Substitutions in an antibody Fv against a bacterial DUF4258 domain-containing protein

The target sequence is: MKCSQYFLSTRQRPDRQAIALEWIEEVVDHPEHRLHQSDGRLRLWARVPQAEGRWLRVVLLEDGETVHNAFFDRSFRP

The starting heavy and light variable domains are: VH: EVQLVESGGGLVQPGGSLRLSCAASGFDIDDYDMHWVRQAPGKGLEWLGEIDPFAGSTDYADSVKGRFTISADTSKNTAYLQMNSLRAEDTAVYYCARAMYTDEGETIAYWGQGTLVTVSS VL: DIQMTQSPSSLSASVGDRVTITCRASQDIYKNLAWYQQKPGKAPKLLIYSADTLQSGVPSRFSGSGSGTDFTLTISSLQPEDFATYYCQQHFHPRATFGQGTKVEIK

Here is the predicted structure of the unmutated complex.
């Protein structure tokens, strides 16, 4: 899994440490929803069963494979 | 439309306590982090803390940690700031604010009108 | 905590002027910077987030730039309603911190 320097630098934050890399890989591999952004990046969403079924947003860079960010998106509505 | 209305401000003596309310409408506070920010007269903005109402987790600025408590009642769609052991330097307009999600995470986006707290003998 | 330093603390300008305000972070915050406008007696209003993204409803004369530690808010042609105090705020770390503000006054 390719990661941006931004993702790696934020990984150690307390609010990001609870998100397992395996969950991020699962969202990247099997997104339930996706949206192309106007800047060329991709937003991917999937529920995480291990986290009470919360929606995890994963943001990919323009190459469609480099993970830029991942966080629980409580405002997401499919 | 997103609306936040603070209330409960007023005059209080040093060492006293006060509870502020932030009534939210147009969104469910369970879905967003809620913030408290204050501004002393003629001064800049100072972040005080946040709550995730879904998880119930909080974080505080060092200046108020141990004296202030943030809570939420999701059934009333309202956040609260309990202020104890108030000091003259706590005199300020107190704002509640809602986060917005961005691809870099979240930032403060929507603000209430503020409520004035004056701590004076 | 991440310290945010704005410059200048105040400036005087005329309607139509190009205005530039700077903000420096004490550490690399990538593009995690927001700009707020505040008029006397009113709450702050979000103008720009993620360094250069305009919030919905904000006039295009406002623009932001920068990454890392150095950031700029630009008003391309100052309007009468733009006389206000402007704050930068980092949103890289959950414990938000604000710059001390820049007051833009009529000349």
């Amino acid at each position: 899994m390719k990661c941006s320097q931004y993702f790696l630098s934020t990984r150690q934050r307390p609010d990001r440490q609870a998100i397992a890399l395996e969950w991020i890989e699962e969202v990247v591999d099997h997104p339930e929803h996706r949206l192309h952004q106007s800047d060329g990046r991709l937003r991917l969403w999937a529920r995480v069963p291990q986290a009470e079924g919360r929606w995890l947003r994963v943001v990919l860079l323009e190459d469609g494979e480099t993970v830029h960010n991942a966080f629980f998106d409580r405002s997401f509505r499919p | 439309e997103v609306q936040l209305v603070e209330s409960g401000g007023g005059l209080v003596q040093p060492g006293g306590s006060l509870r502020l309310s932030c009534a939210a409408s147009g969104f469910d506070i369970d879905d967003y982090d809620m913030h408290w920010v204050r501004q002393a007269p003629g001064k800049g903005l100072e972040w005080l803390g946040e709550i995730d109402p879904f998880a119930g987790s909080t974080d505080y600025a060092d200046s108020v940690k141990g004296r202030f408590t943030i809570s939420a009642d999701t059934s009333k769609n309202t956040a609260y700031l309990q202020m104890n052991s108030l000091r003259a330097e706590d005199t300020a307009v107190y704002y509640c604010a809602r986060a917005m999600y961005t691809d870099e995470g979240e930032t403060i986006a929507y603000w209430g009108q503020g409520t004035l707290v004056t701590v004076s003998s | 905590d991440i310290q945010m330093t704005q410059s200048p603390s105040s400036l005087s300008a005329s309607v139509g002027d190009r205005v530039t305000i700077t903000c420096r972070a004490s550490q690399d915050i990538y593009k995690n910077l927001a700009w707020y406008q505040q008029k006397p007696g009113k709450a702050p209003k979000l103008l720009i987030y993620s360094a250069d993204t305009l919030q919905s409803g904000v006039p295009s004369r406002f623009s932001g730039s920068g990454s890392g530690t150095d950031f700029t808010l630009t008003i391309s042609s100052l309007q009468p309603e733009d006389f206000a105090t402007y704050y930068c705020q980092q949103h890289f770390h959950p414990r938000a911190t604000f710059g001390q503000g820049t007051k833009v006054e009529i000349k």

The site spans helix, strand and loop residues of the target. In the starting design, the heavy chain's CDR-H1 and CDR-H2 gather around the target's loop residue Arg74, while CDR-H3 reaches a strand surface bearing Arg41, Arg43 and Arg57. The light chain lies against the helical residues Tyr6, Ser9 and Thr10 and nearby Arg13.

All structures and outcomes here are computational predictions, not measurements. Residues are numbered sequentially along each chain rather than by an antibody scheme. Binder residues are marked heavy or light, and each design is built on the running best, initially the starting design.

1. After heavy p.Asp31Ala + light p.Tyr30Leu, does predicted binding to the target go down? Yes, it goes down sharply. In the starting design, heavy Asp31 in CDR-H1 rests against target Arg74 and forms a salt bridge with Arg77, while light Tyr30 in CDR-L1 lies against target Tyr6 and Ser9. The variant cannot be placed reliably, so its contacts are unknown. Losing either the charge or the aromatic ring could be responsible.

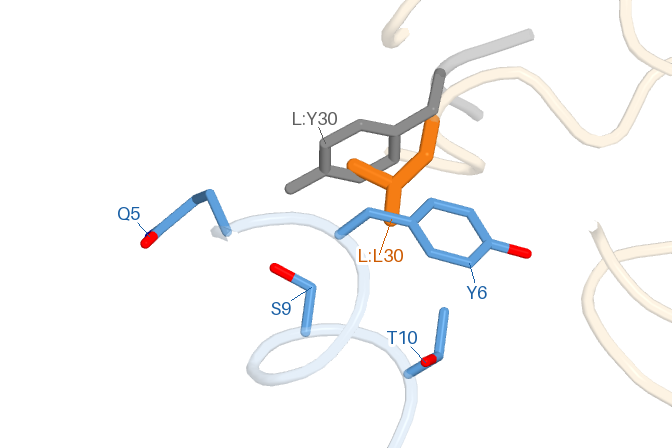
Light p.Tyr30Leu is shown with the old side chain in gray, the new one in orange, and target Gln5, Tyr6, Ser9 and Thr10 in blue. In every panel, a dashed line is a polar contact in that particular model; the text goes by what most predictions agree on, which may be fewer bonds.

2. Does the heavy p.Asp33Gly + light p.Tyr30Arg + light p.Phe92Ser variant retain less predicted affinity than the running best? Yes, it retains far less. Heavy Asp33 normally pairs with target Arg74. Light Tyr30 and light Phe92, in CDR-L3, both cover target Tyr6, and the latter also meets Thr10 and, through its backbone, Arg13. Again no dependable binding arrangement emerges. Removing an acid and both rings plausibly undermines both sides of the interface, but the effects cannot be separated.

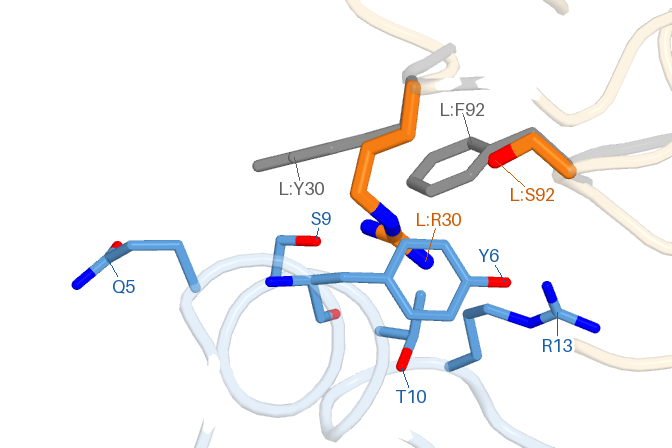
Light p.Tyr30Arg + p.Phe92Ser is shown laid onto the earlier design's pose, beside target Gln5, Tyr6, Ser9, Thr10 and Arg13.

3. Is heavy p.Glu104Ser deleterious to predicted binding? Yes, it is deleterious. Heavy Glu104 in CDR-H3 forms a salt bridge with target Arg41, hydrogen-bonds to His68, and meets Tyr6 through packing and a backbone hydrogen bond. Serine only grazes target Tyr6, Arg16 and Asn69, probably because it lacks both reach and charge. Elsewhere, heavy Asp30 and Phe54 lose contact with target Arg74, and heavy Asp103 stops packing against target Arg43.

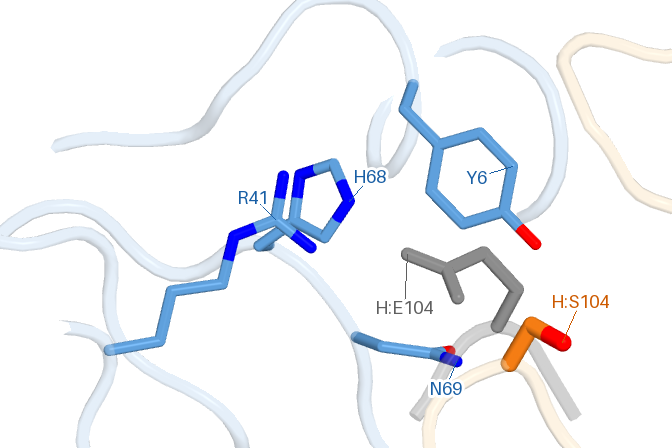
Heavy p.Glu104Ser is shown with target Tyr6, Arg41, His68 and Asn69.

4. Does heavy p.Glu106Gln bring about stronger predicted binding than that of the running best? Yes, stronger binding is predicted. Heavy Glu106 in CDR-H3 has no lasting target contact, and glutamine only brushes target Arg74. The gains appear elsewhere: heavy Asp31 packs against target Ser75, heavy Tyr32 makes a backbone hydrogen bond with target Arg74, and heavy Tyr101 meets target Asp73, although it gives up a hydrogen bond to Arg74. The neutral amide may help the neighboring loops settle. This design becomes the running best.

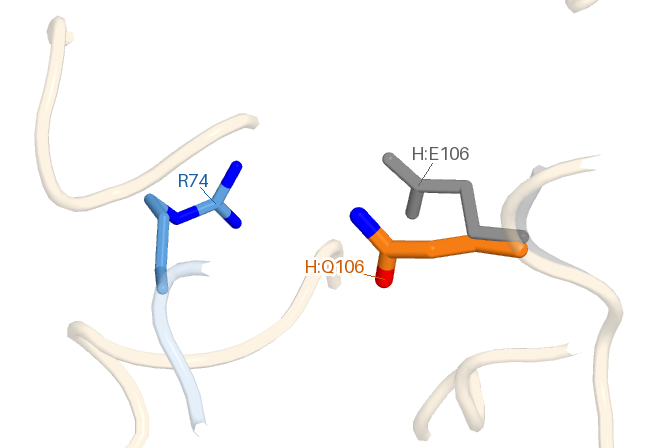
Heavy p.Glu106Gln is shown with target Arg74.

5. Would light p.Ala96Trp strengthen how the binder grips the target? No, it weakens the predicted grip. Neither alanine nor tryptophan at this CDR-L3 position holds a contact with the target, so the contacts do not explain the loss. The large indole may crowd the binder's own loops.

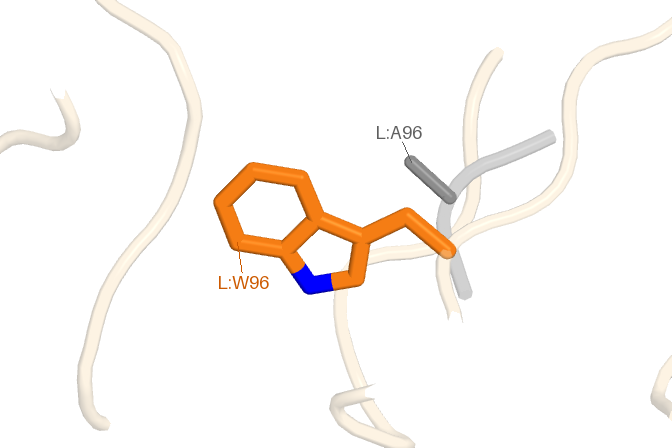
Light p.Ala96Trp is shown with no target residue close enough to draw.

6. Could heavy p.Glu104Leu cost the binder some of its grip? Yes, the modelled grip loosens greatly. Leucine preserves the packing against target Tyr6 and the backbone hydrogen bonds with Tyr6, Arg16 and Asn69. It cannot supply the salt bridge to target Arg41 or the hydrogen bond to His68. Since serine lacks these too, the carboxylate appears to matter more than simply filling the space.

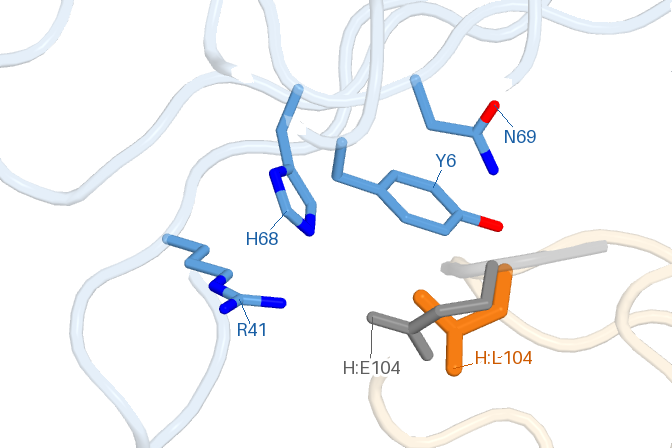
Heavy p.Glu104Leu is shown with target Tyr6, Arg41, His68 and Asn69.

7. After heavy p.Gln106Phe, does predicted binding go down? Yes, it falls steeply. Phenylalanine loses glutamine's faint touch on target Arg74 and finds no stable partner. The contacts that arrived with glutamine, at heavy Asp31, Tyr32 and Tyr101, disappear, while heavy Tyr101 regains its hydrogen bond to target Arg74. Being uncharged therefore seems insufficient here, and glutamine's size and polarity may also count.

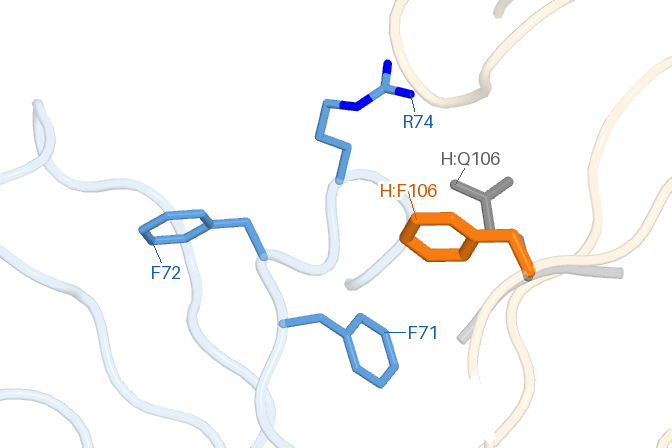
Heavy p.Gln106Phe is shown with target Phe71, Phe72 and Arg74.

8. Does the heavy p.Phe54Tyr + light p.Tyr30Phe variant retain less predicted affinity than the running best? No, it holds more. In CDR-H2, heavy Tyr54 keeps the ring's contact with target Arg74 and also lies against target Arg54. Light Phe30 covers target Gln5, Tyr6 and Ser9 just as tyrosine does, suggesting that the hydroxyl is dispensable. The added arginine contact may explain the gain, but neither substitution is tested alone. Both are carried forward.

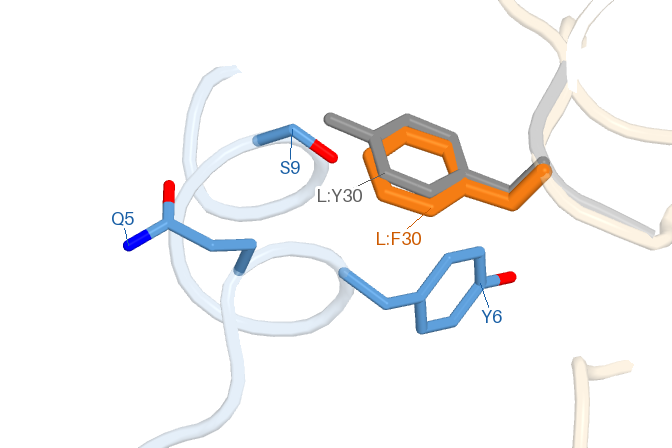
Light p.Tyr30Phe is shown with target Gln5, Tyr6 and Ser9.

9. Is heavy p.Asp31Arg + p.Tyr32Phe + p.Glu104Ile deleterious to predicted binding? Yes, severely so. Heavy Arg31 contacts target Arg74 and Ser75 but replaces the salt bridge to Arg77 with a meeting of positive charges. Heavy Phe32 keeps tyrosine's contacts with target Arg74 and Ser75. Heavy Ile104 still packs against target Tyr6 but loses the bonds to Arg41 and His68. Heavy Asp28 picks up target Arg77, without rescuing the design. The lost acids are the likeliest causes, in unknown proportion.

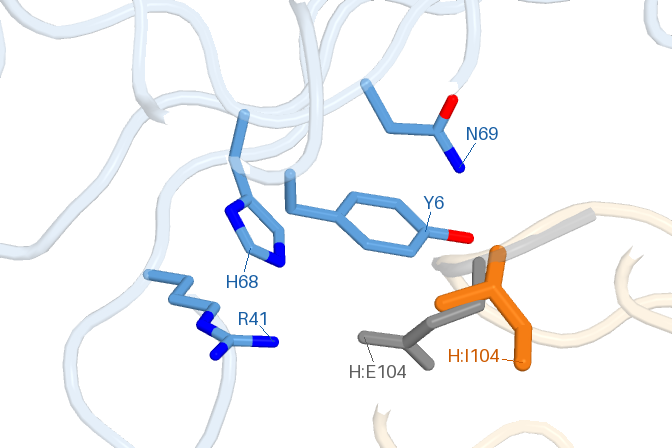
Heavy p.Glu104Ile is shown with target Tyr6, Arg41, His68 and Asn69.

10. Does heavy p.Asp52Thr + p.Tyr101Asp bring about stronger binding than that of the running best? No, predicted binding weakens greatly. Threonine at heavy position 52, in CDR-H2, forfeits the salt bridge to target Arg74. Heavy Tyr101 spreads across target Phe71, Asp73, Arg74 and Ser75, whereas aspartate keeps only the Phe71 packing and a hydrogen bond to the Arg74 backbone. It also puts negative charge beside target Asp73, so even this arginine-rich site probably does not welcome acids everywhere. Either substitution could drive the loss.

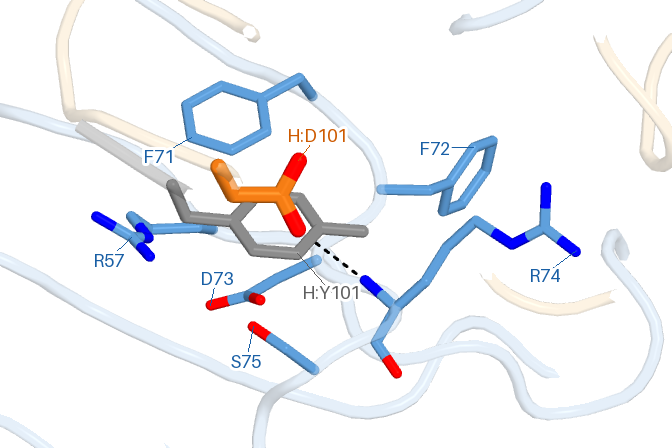
Heavy p.Tyr101Asp is shown with target Arg57, Phe71, Phe72, Asp73, Arg74 and Ser75.

11. Would light p.Asn32Asp strengthen how the binder grips the target? Yes, it strengthens predicted binding. Both residues at this CDR-L1 position pack against target Tyr6 and hydrogen-bond to it, so no new contact accounts for the gain. A carboxylate may accept that hydrogen bond more strongly than the similarly shaped amide. Light Asp32 joins the running best.

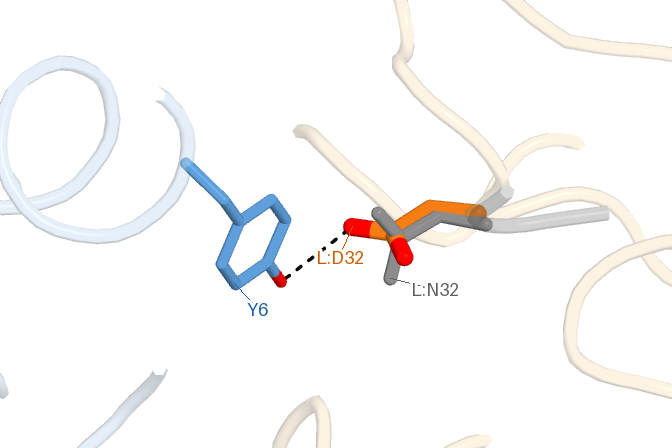
Light p.Asn32Asp is shown with target Tyr6.

12. Could heavy p.Asp33Trp + p.Asp103Thr cost the binder some of its grip? Yes, the predicted grip loosens drastically. Heavy Trp33 trades the salt bridge with target Arg74 for glancing contact with Asp15 and Arg74. Heavy Asp103 in CDR-H3 pairs with target Arg41 and Arg43, hydrogen-bonds to Gln37 and rests on Val59, whereas threonine merely skims the strand surface. Heavy Glu104 also loses its bond to target His68. Both substitutions strip an acid from an arginine, which probably outweighs a new backbone hydrogen bond between heavy Thr102 and target Arg57.

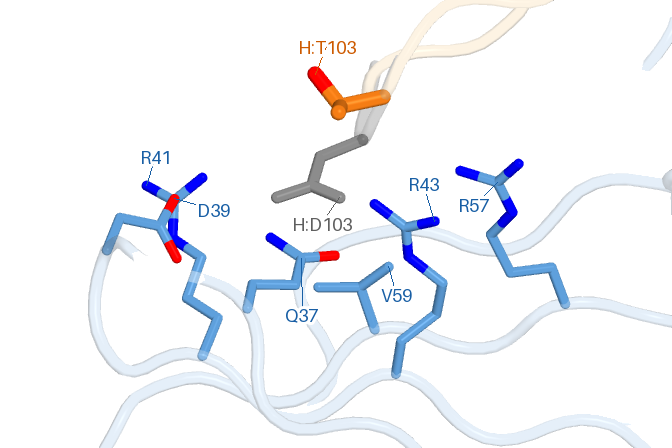
Heavy p.Asp103Thr is shown with target Gln37, Asp39, Arg41, Arg43, Arg57 and Val59.

13. After heavy p.Asp30Arg + p.Ala55Glu, does predicted binding go down? No, it goes up instead. Heavy position 30 in CDR-H1 meets target Arg74 through a backbone hydrogen bond, which survives the charge reversal. Heavy Ala55 in CDR-H2 has no regular partner, but glutamate reaches target Arg54 and forms a salt bridge. That pairing is a plausible source of the gain, though it is not isolated. Both substitutions enter the running best.

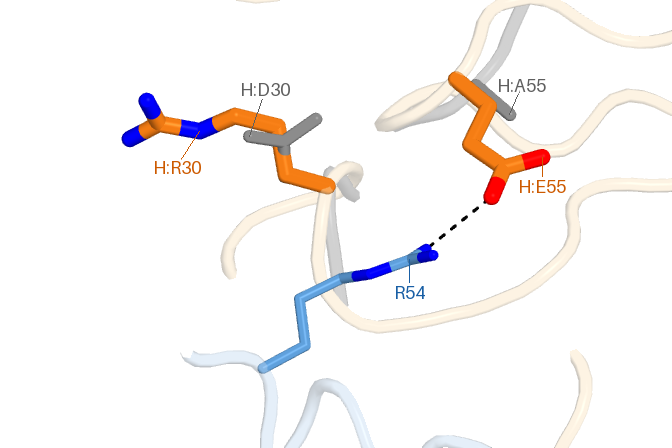
Heavy p.Asp30Arg + p.Ala55Glu is shown with target Arg54.

14. Does the heavy p.Ser57Lys + heavy p.Thr102Ile + light p.His91Phe variant retain less predicted affinity than the running best? No, it holds more. Heavy position 57 in CDR-H2 remains without a steady partner. Before and after, heavy position 102 in CDR-H3 only grazes target Arg57 and Phe71, as light position 91 in CDR-L3 does target Arg13. These contacts leave the improvement unexplained, although the more hydrophobic side chains might support the loops. All three substitutions are kept.

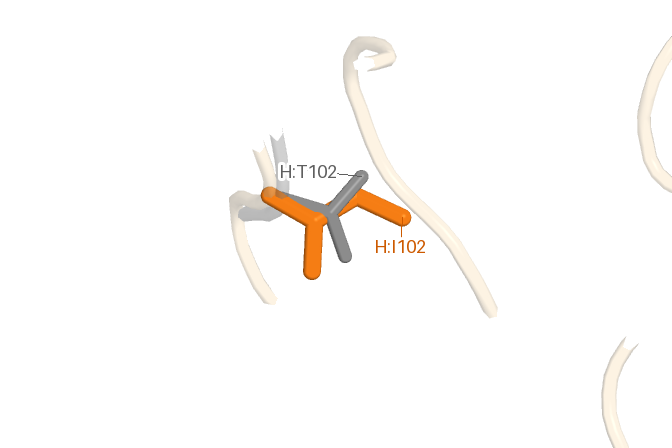
Heavy p.Thr102Ile is shown with no target residue near enough to draw.

15. Is heavy p.Asp103Glu deleterious to predicted binding? Yes, it is deleterious. Glutamate keeps the salt bridge with target Arg41, the Val59 packing and the backbone hydrogen bond with Asn69, and it still lies near the like-charged Asp39. However, the hydrogen bond to target Gln37 goes, and neighboring heavy Glu104 loses its bonds to target Arg41 and His68. The extra methylene apparently upsets how the adjacent acids share Arg41.

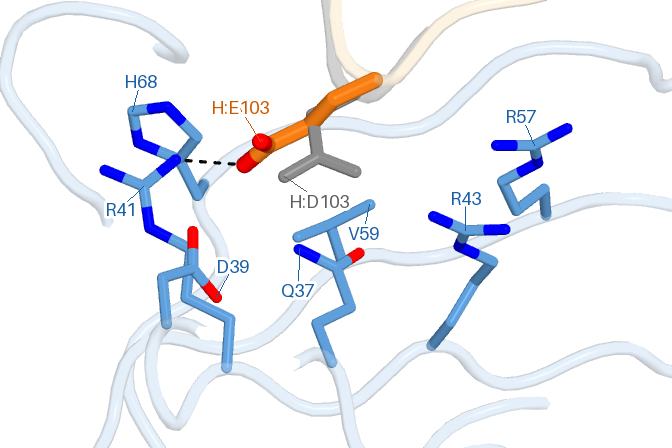
Heavy p.Asp103Glu is shown with target Gln37, Asp39, Arg41, Arg43, Arg57, Val59 and His68.

Design 14 is the best overall, with a confidently modelled interface and far better predicted binding than the start. It carries heavy p.Asp30Arg + p.Phe54Tyr + p.Ala55Glu + p.Ser57Lys + p.Thr102Ile + p.Glu106Gln and light p.Tyr30Phe + p.Asn32Asp + p.His91Phe.

Its sequence is: VH: EVQLVESGGGLVQPGGSLRLSCAASGFDIRDYDMHWVRQAPGKGLEWLGEIDPYEGKTDYADSVKGRFTISADTSKNTAYLQMNSLRAEDTAVYYCARAMYIDEGQTIAYWGQGTLVTVSS VL: DIQMTQSPSSLSASVGDRVTITCRASQDIFKDLAWYQQKPGKAPKLLIYSADTLQSGVPSRFSGSGSGTDFTLTISSLQPEDFATYYCQQFFHPRATFGQGTKVEIK

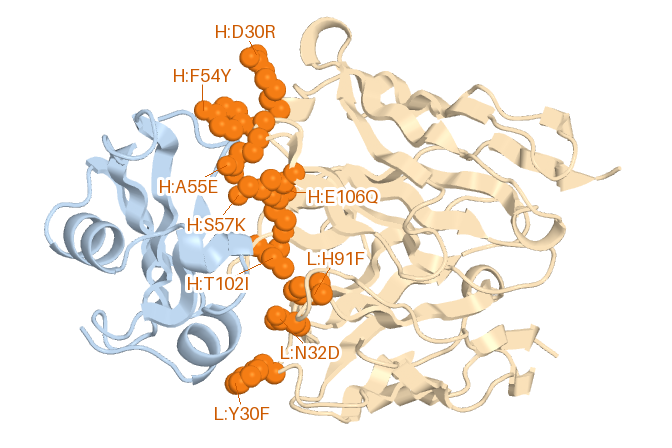
The whole final complex is shown with the target in pale blue, the binder in pale orange, and side chains that differ from the start as orange spheres.

Against this target, the predictions favor acids placed precisely at its arginines. Single substitutions support this most directly at heavy Asp103 and Glu104, which share target Arg41 and bond to Gln37 and His68, respectively. Evidence from combined substitutions also supports heavy Asp33 and Asp52 at target Arg74, heavy Asp31 at target Arg77, and heavy Glu55 at target Arg54.

Around these charges, the favored designs place aromatic rings: heavy Tyr101 over target Phe71 and the adjoining loop, heavy Tyr54 against target Arg54 and Arg74, and light Phe30 and Phe92 on the helix bearing target Tyr6. The predictions also prefer aspartate at light position 32, bonded to that tyrosine, and glutamine at heavy position 106.

They argue against neutralizing the paired acids, lengthening heavy Asp103, or placing bulky rings at heavy position 106 or light position 96. With less certainty, they also disfavor a positive charge facing target Arg77 or a negative one beside target Asp73.